Scientist: The target is a reactive intermediate/imine deaminase from Pseudomonadota.

Target sequence: MKDLLPRGGHYVGARRTGDLVFTAGQVPRDDTRRIIGTTIEEQTAVVLRNLEATLKSVGAEMSDVIKVTVHLQHLKDVTRFNLEYSKHFIENAPVRTVVGSDLNGVLVEIDAIATIGGGEQEK

Starting minibinder: DEEIEELIEILERMYEAAPTDEEKFEELTEEYIEVLKEKYRRNSSIPKRVLEVFIQTAEDLYNWYKRDSEILKQMIEYLEELLEAQ

Computed backbone of the complex, before any changes:
């Protein structure tokens, strides 16, 4: 299984500059670009798994995430999205913006900013 | 954990009322919000961040998504997972 999912075109999945990491939008697709999950809950779990894999490919972890931007196809999904999302960010939750967007066949897309070394800074 | 079981029991009653008894559902949801807020103010066994999410979710049910049984099912499943982790 690949560490990163295929992307659609002329961009990279993550970019690291010093300790800062910026990810591209993560979508609920597998490495053949098939949509995984039919509900907002299922797709959110897939997106966050893909986010974690993308972060790890450049030496970051979910605990390093400091900002997320969430795009929802339907803003009415925000409450159900939140229930699943919160399971992944119980401690040291990042700041967050949620917006409604027309997405290409998916219900949710998330990008993130991380700063590497978050656990070492706890003291 | 009796506090988690208490929260599940209220949600189950909300789930039962949701399809047919709007007044009962609203009363139970108001009760649930009060119970959650009280647990938040004191040192309950439930992590405060879980309580924050559940307070926001219950307020969403009360204000915007009244009687949405899928949200209720997710809340119950969340708490059942938390209970099993103990």
């Amino acid at each position: 299984m690949k560490d990163l999912l295929p992307r659609g075109g002329h961009y990279v999945g993550a970019r690291r500059t010093g300790d800062l990491v910026f990810t591209a939008g993560q979508v609920p697709r597998d490495d053949t670009r098939r949509i995984i999950g039919t509900t907002i809950e299922e797709q959110t779990a897939v997106v966050l798994r893909n986010l974690e894999a993308t972060l790890k490919s450049v030496g970051a972890e979910m605990s390093d995430v400091i900002k997320v931007t969430v795009h929802l196809q339907h803003l009415k999904d925000v409450t159900r999205f939140n229930l699943e999302y919160s399971k992944h960010f119980i401690e040291n939750a990042p700041v967050r913006t949620v917006v409604g967007s027309d997405l290409n066949g998916v219900l949710v897309e998330i990008d993130a900013i991380a700063t590497i070394g978050g656990g070492e800074q706890e003291k | 954990d009796e506090e988690i079981e208490e929260l599940i029991e209220i949600l189950e009653r909300m789930y039962e009322a949701a399809p047919t008894d709007e007044e009962k559902f609203e009363e139970l949801t108001e009760e649930y919000i009060e119970v959650l807020k009280e647990k938040y103010r004191r040192n309950s066994s439930i992590p405060k961040r879980v309580l924050e999410v559940f307070i926001q979710t219950a307020e969403d049910l009360y204000n915007w998504y009244k009687r949405d049984s899928e949200i209720l099912k997710q809340m119950i499943e969340y708490l059942e997972e938390l209970l099993e982790a103990q």

The structures and binding effects here are computed estimates that only experiments could confirm.

What happens with F54H/Y65D in the binder?

Colleague: A large predicted loss. In the starting design, our baseline, Phe54 on helix 3 grazes target Leu83, and loop residue Tyr65 grazes target Lys76 and Thr79. The mutant has no reliable pose, so its contacts are unknown. Such light contacts explain little, though making two aromatic residues more polar may disturb the binder's own packing.

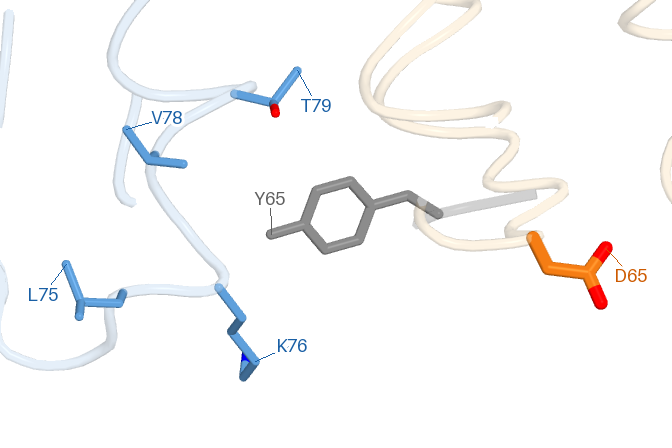
Y65D near target Lys76 and Thr79, with the old side chain gray, the new one orange and target residues blue. Dashes in these pictures mark polar contacts in a single prediction; the discussion ignores those that don't recur across predictions.

Scientist: What about R49T/Y78T?

Colleague: The modelled interaction gets much weaker. Binder Arg49 on helix 3 brushes target Ile90 and Ala93, while Tyr78 on helix 4 rests against target Leu83 and Lys87. No dependable placement emerges, but threonine may be too short to cover either patch.

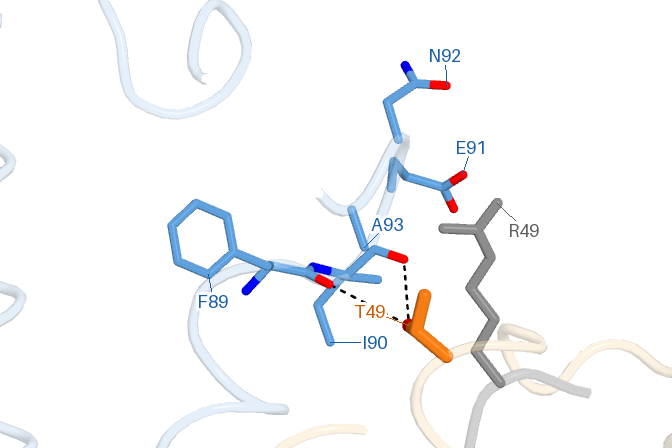
R49T beside target Phe89, Ile90 and Ala93.

Scientist: And R49H/D60E?

Colleague: That is expected to reduce affinity, and the binding position is uncertain. Binder Asp60 on helix 3 sits against target Thr79 and hydrogen-bonds to it. Glutamate keeps the charge but adds length, while histidine at 49 shortens the reach toward target Ile90. Either could matter.

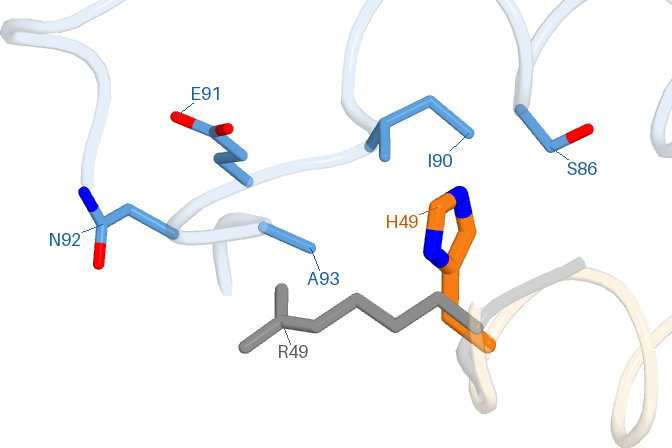
R49H near target Ile90 and Ala93.

Scientist: How does F54A/Q74K/M75T fare?

Colleague: Predicted affinity drops sharply, with no trustworthy pose. All three original binder residues touch target Leu83, Phe54 only lightly, and Gln74 on helix 4 also meets target Glu41. Shrinking two hydrophobic side chains and adding a charge plausibly leaves that leucine poorly covered.

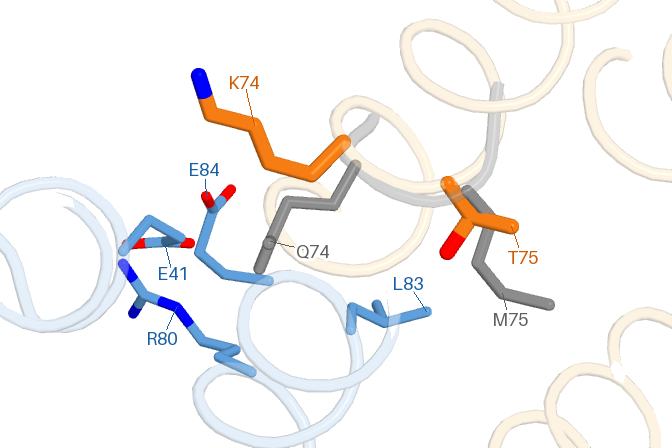
Q74K/M75T with target Glu41, Arg80, Leu83 and Glu84.

Scientist: What does V53P/Y65F/Y78F do?

Colleague: It brings a large predicted loss and no clear placement. Binder Val53 lies against target Ser86 from within helix 3, which proline could distort because it lacks a backbone NH. Both tyrosines also lose their hydroxyls, so I can't single out the proline.

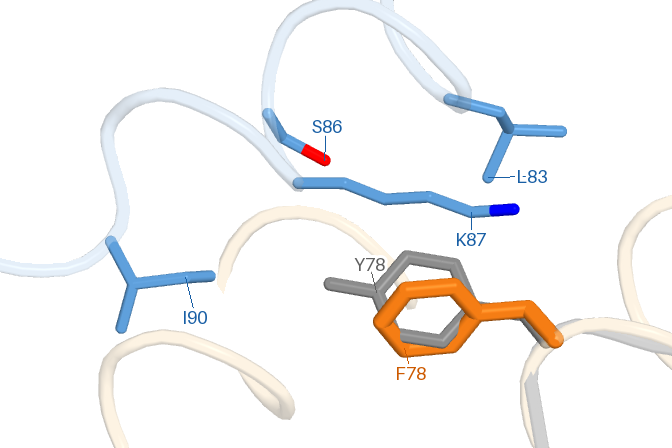
Y78F beside target Leu83, Ser86, Lys87 and Ile90.

Scientist: How about D60H/Q74H?

Colleague: The modelled interaction gets weaker. Histidine rings replace the binder's Asp60, hydrogen-bonded to target Thr79, and its flexible Gln74, next to target Glu41 and Leu83. Without a credible pose, I can't tell which ring fits poorly.

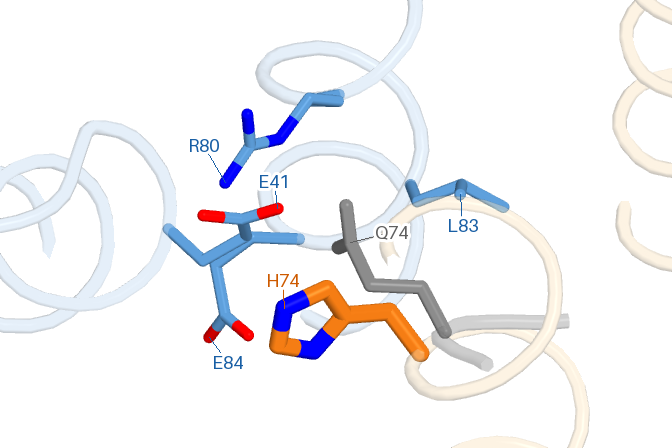
Q74H near target Glu41, Arg80 and Leu83.

Scientist: And V53E/E70D/M75L?

Colleague: A predicted loss, with the pose unresolved. Binder Glu70 on helix 4 is near target Glu41, and aspartate keeps that like charge. Glutamate at 53 adds a charge where valine meets target Ser86, and leucine at 75 reshapes the side chain facing target Leu83. Burying the new charge could be costly.

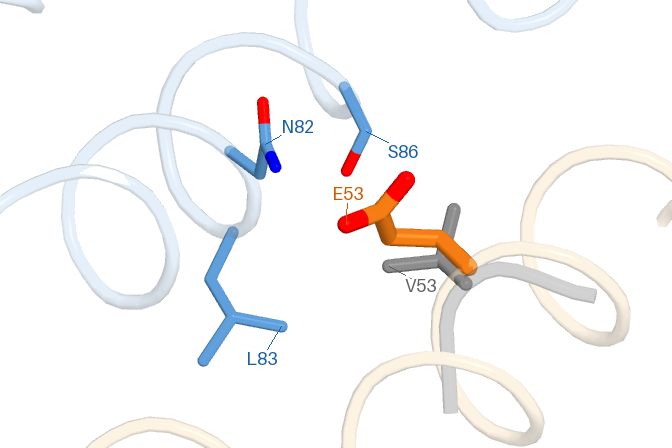
V53E with target Asn82, Leu83 and Ser86.

Scientist: What comes of Q56Y/D60R?

Colleague: It is expected to reduce affinity. Binder Gln56 on helix 3 has no lasting target contact, while arginine at 60 puts a long positive side chain where a short acid meets target Thr79. The pair may crowd this area, but the placement is too uncertain to say.

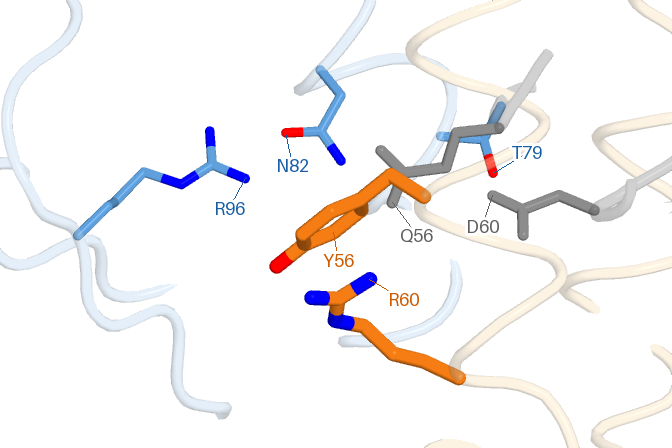
Q56Y/D60R near target Thr79, Asn82 and Arg96.

Scientist: What about T57A/Y78W?

Colleague: A predicted gain, making this mutant the baseline. Binder Trp78 keeps tyrosine's contacts with target Leu83 and Lys87 and extends to Ser86 and Ile90. On helix 3, Ala57 only skims target Thr79 and Leu83, where threonine sat firmly. The broader ring probably helps by covering more nonpolar surface, although helix-friendly alanine may contribute too.

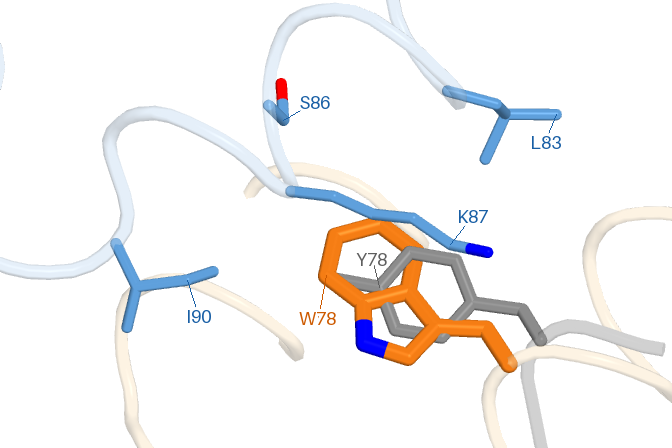
Y78W with target Leu83, Ser86, Lys87 and Ile90.

Scientist: How does F54R/E70K compare with that?

Colleague: The modelled interaction gets far weaker, leaving no reliable pose. Binder Glu70 lies against target Arg80 and near Glu41, so lysine could swap one repulsion for another. Arginine at 54 puts a charge where phenylalanine grazes target Leu83, which may suit neither that leucine nor the binder's core.

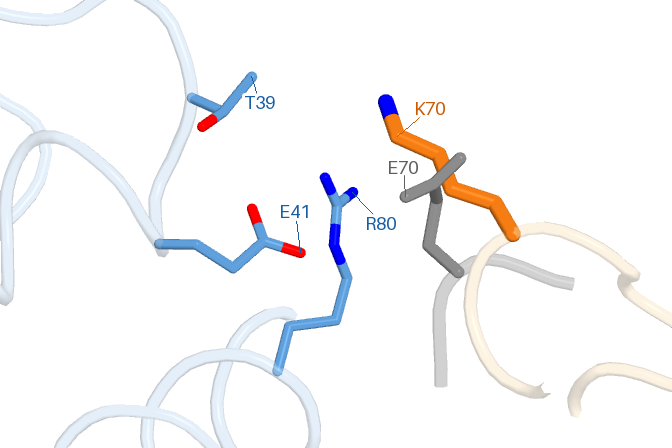
E70K near target Thr39, Glu41 and Arg80.

Scientist: And E70Q/Q74S?

Colleague: This pair is expected to enhance affinity and is carried forward. Binder Gln70 rests against target Glu41 and Arg80 without glutamate's negative charge. Ser74 keeps contact with target Leu83 but gives up the packing and backbone hydrogen bond that Gln74 has with target Arg80 in the previous baseline. Relief of repulsion or of crowding might outweigh that.

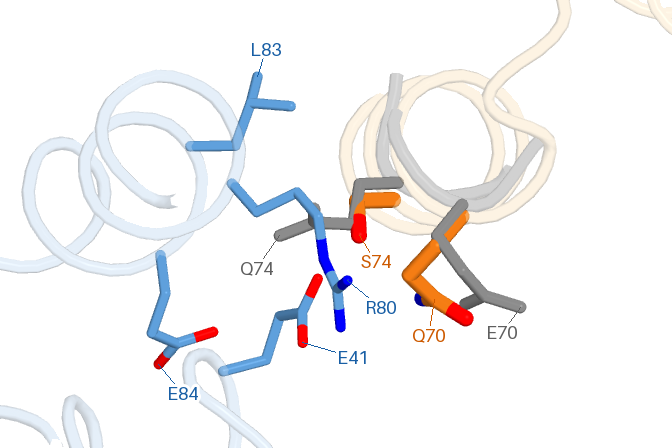
E70Q/Q74S beside target Glu41, Arg80, Leu83 and Glu84.

Scientist: What happens with D1S/E3D/Q70R?

Colleague: The modelled interaction gets stronger, so all three edits join the baseline. Binder positions 1 and 3, at the N-terminus, make no steady target contact before or after. Arg70 stays against target Arg80, despite their like charges, and no longer packs against Glu41. These contacts don't explain the gain.

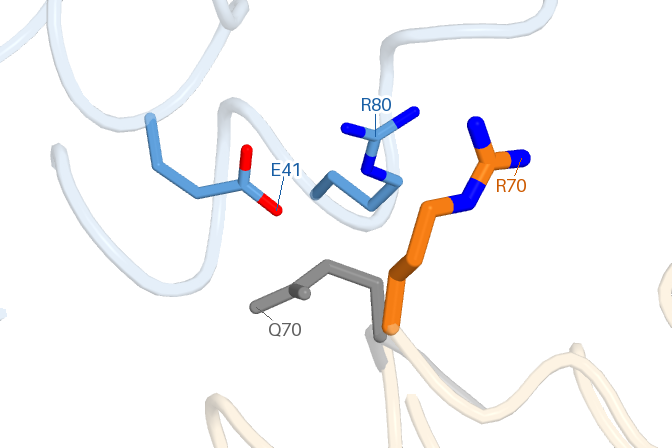
Q70R with target Glu41 and Arg80.

Scientist: How about R49Y/D60N/R70H?

Colleague: A large predicted loss. Yet binder Tyr49 still meets target Ile90, Asn60 still hydrogen-bonds to target Thr79, and His70 stays on target Arg80 without the repulsion. Binder Val53 and Phe54 even gain packing on target Leu83. Binder Trp78 does lose target Ile90, which may matter, but the contacts hardly account for the size of the drop.

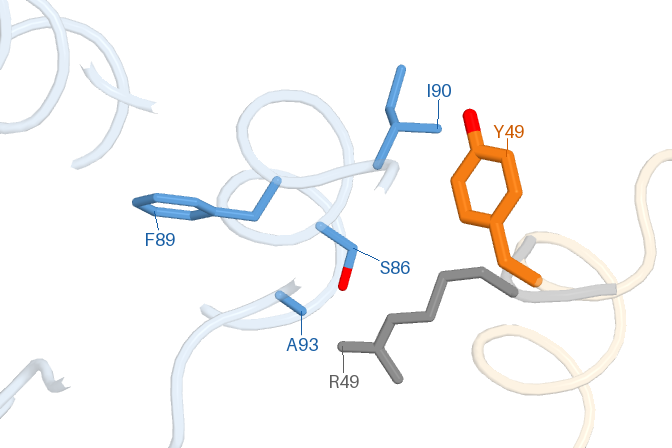
R49Y near target Ser86, Phe89, Ile90 and Ala93.

Scientist: And R49K/D60P?

Colleague: That is expected to reduce affinity greatly. Binder Lys49 keeps target Ile90 and adds a salt bridge to target Glu91, and Phe54 settles onto target Leu83. But Pro60 loses the hydrogen bond to target Thr79 and only brushes it. Proline may also distort helix 3, outweighing an exposed salt bridge.

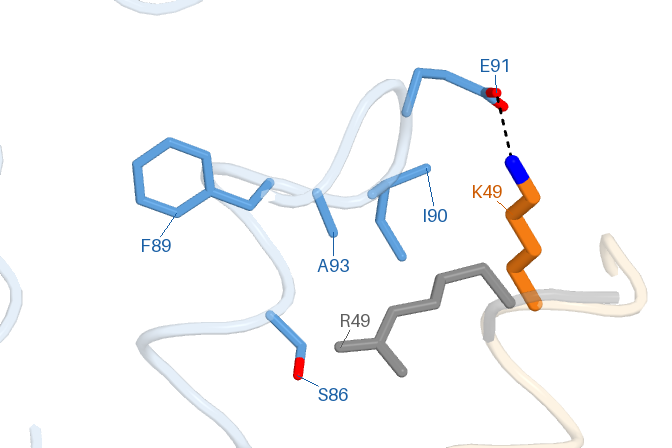
R49K beside target Phe89, Ile90, Glu91 and Ala93.

Scientist: What does R70E/W78F do?

Colleague: Predicted affinity falls steeply. Binder Glu70 leaves target Arg80 and just grazes Lys76. Phe78 touches target Arg80 and Leu83, giving up tryptophan's contacts with Ser86, Lys87 and Ile90. Binder Val53 picks up target Asn82, but Ala57 and Ser74 lose target Leu83. The smaller ring may anchor this face less well.

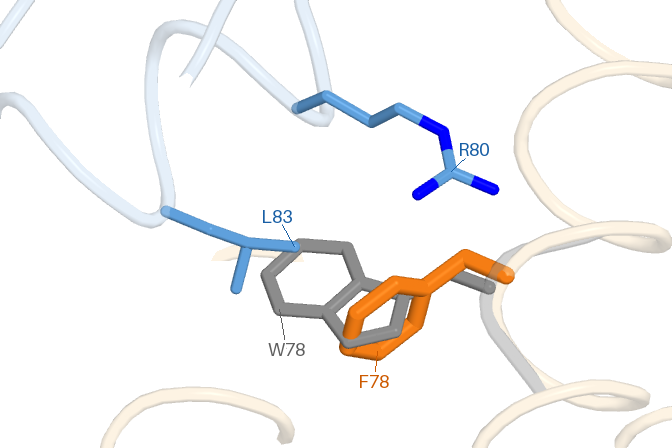
W78F with target Arg80 and Leu83.

Scientist: And D3E/R70E/W78Y?

Colleague: Also a large predicted loss, and the binder shifts. Its Glu3 stays off the interface, Glu70 moves to target Lys76, and Tyr78 covers only target Arg80 and Leu83. Along helix 3, Arg49 trades target Ile90 for Ser86 and Lys87, Val53 loses target Ser86, and Val50 reaches target Leu83 as Ala57 leaves it. Tryptophan may hold the alignment, but both mutants that remove it also carry R70E.

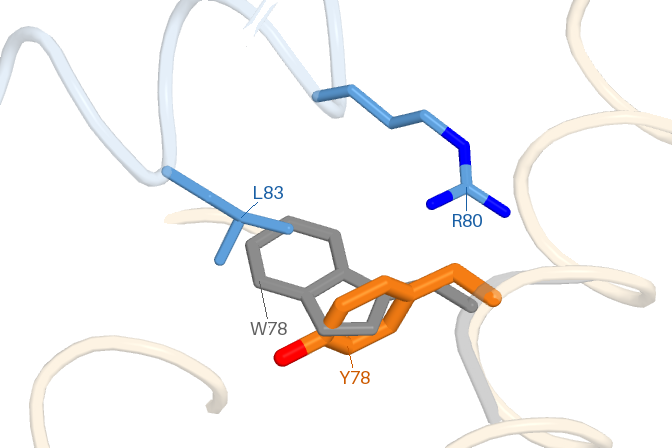
W78Y with target Arg80 and Leu83.

Scientist: How does D60H/W64N fare?

Colleague: It gives a predicted gain and becomes the baseline. Binder His60 lies against target Thr79 without aspartate's hydrogen bond, and position 64 on helix 3 has no steady target contact either way. Binder Val53, Phe54 and Ile71 gain packing on target Leu83, which may help, though such gains also appear in losing mutants. Since D60H accompanies a predicted loss with Q74H in the starting design, its effect may depend on the other edits.

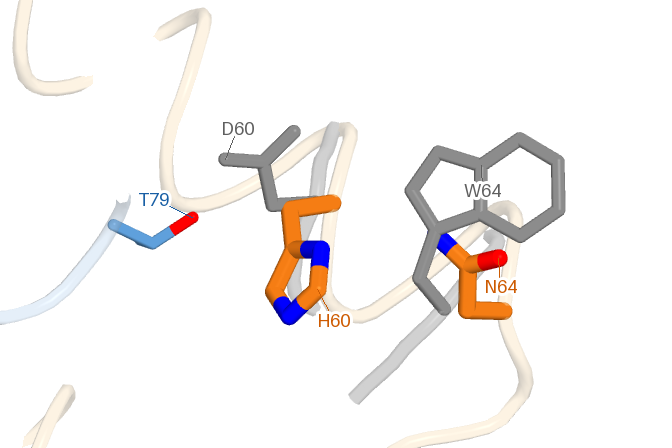
D60H/W64N, with target Thr79 drawn.

Scientist: What about K39F/Q56E?

Colleague: The modelled interaction gets much weaker. Binder position 39 on helix 2 stays clear of the target. Glu56 forms a salt bridge with target Arg96, whereas glutamine only brushes target Asn82, but the binder adopts a different pose. That bridge may come at the expense of the earlier fit, or the new phenylalanine may unsettle the binder.

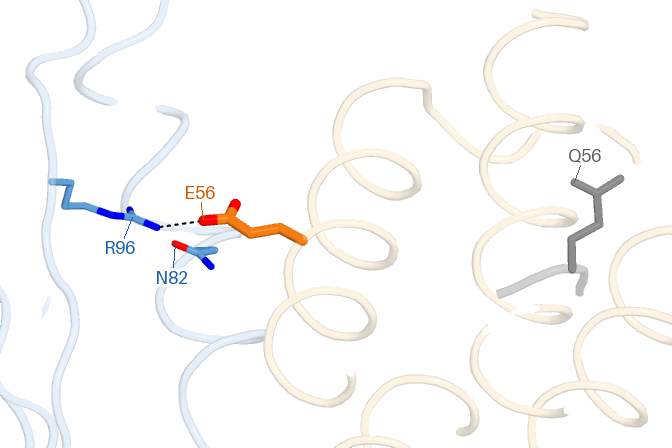
Q56E near target Asn82 and Arg96.

Scientist: Which design comes out best overall?

Colleague: The one carrying D1S/E3D/T57A/D60H/W64N/E70R/Q74S/Y78W, with a large predicted gain over the start and a confidently modelled interface.

Final sequence: SEDIEELIEILERMYEAAPTDEEKFEELTEEYIEVLKEKYRRNSSIPKRVLEVFIQAAEHLYNNYKRDSRILKSMIEWLEELLEAQ

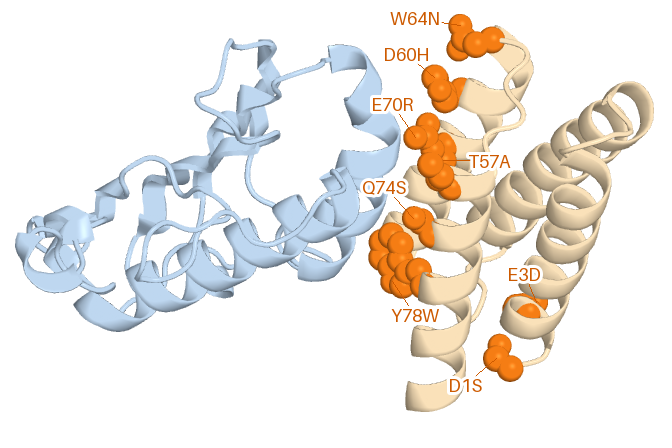
The final complex, with the target pale blue, the binder pale orange and side chains that differ from the start as orange spheres.

Scientist: So what does this target want from a binder?

Colleague: The predictions favor covering target Leu83 with binder helices 3 and 4. Hydrophobic Val53, Phe54, Ile71 and Met75 surround it, along with small Ala57 and Ser74. At binder position 78, they favor a broad tryptophan ring spanning target Leu83, Ser86, Lys87 and Ile90.

Around that center, binder His60 rests on target Thr79, where a side-chain hydrogen bond appears optional. Position 70 faces target Arg80, and the predicted gains come with glutamine or arginine there. Binder Glu81 makes a salt bridge to target Lys87, while long Arg49 lies along target Ile90 and Ala93 and hydrogen-bonds to the backbone of target Phe89.

The predictions disfavor mutants with proline in helix 3, charges at binder positions 53 or 54, a return to an acid at 70 or a smaller residue at 78. New salt bridges alone don't assure a predicted gain. Every mutant combines edits, so these single-position preferences remain inferences.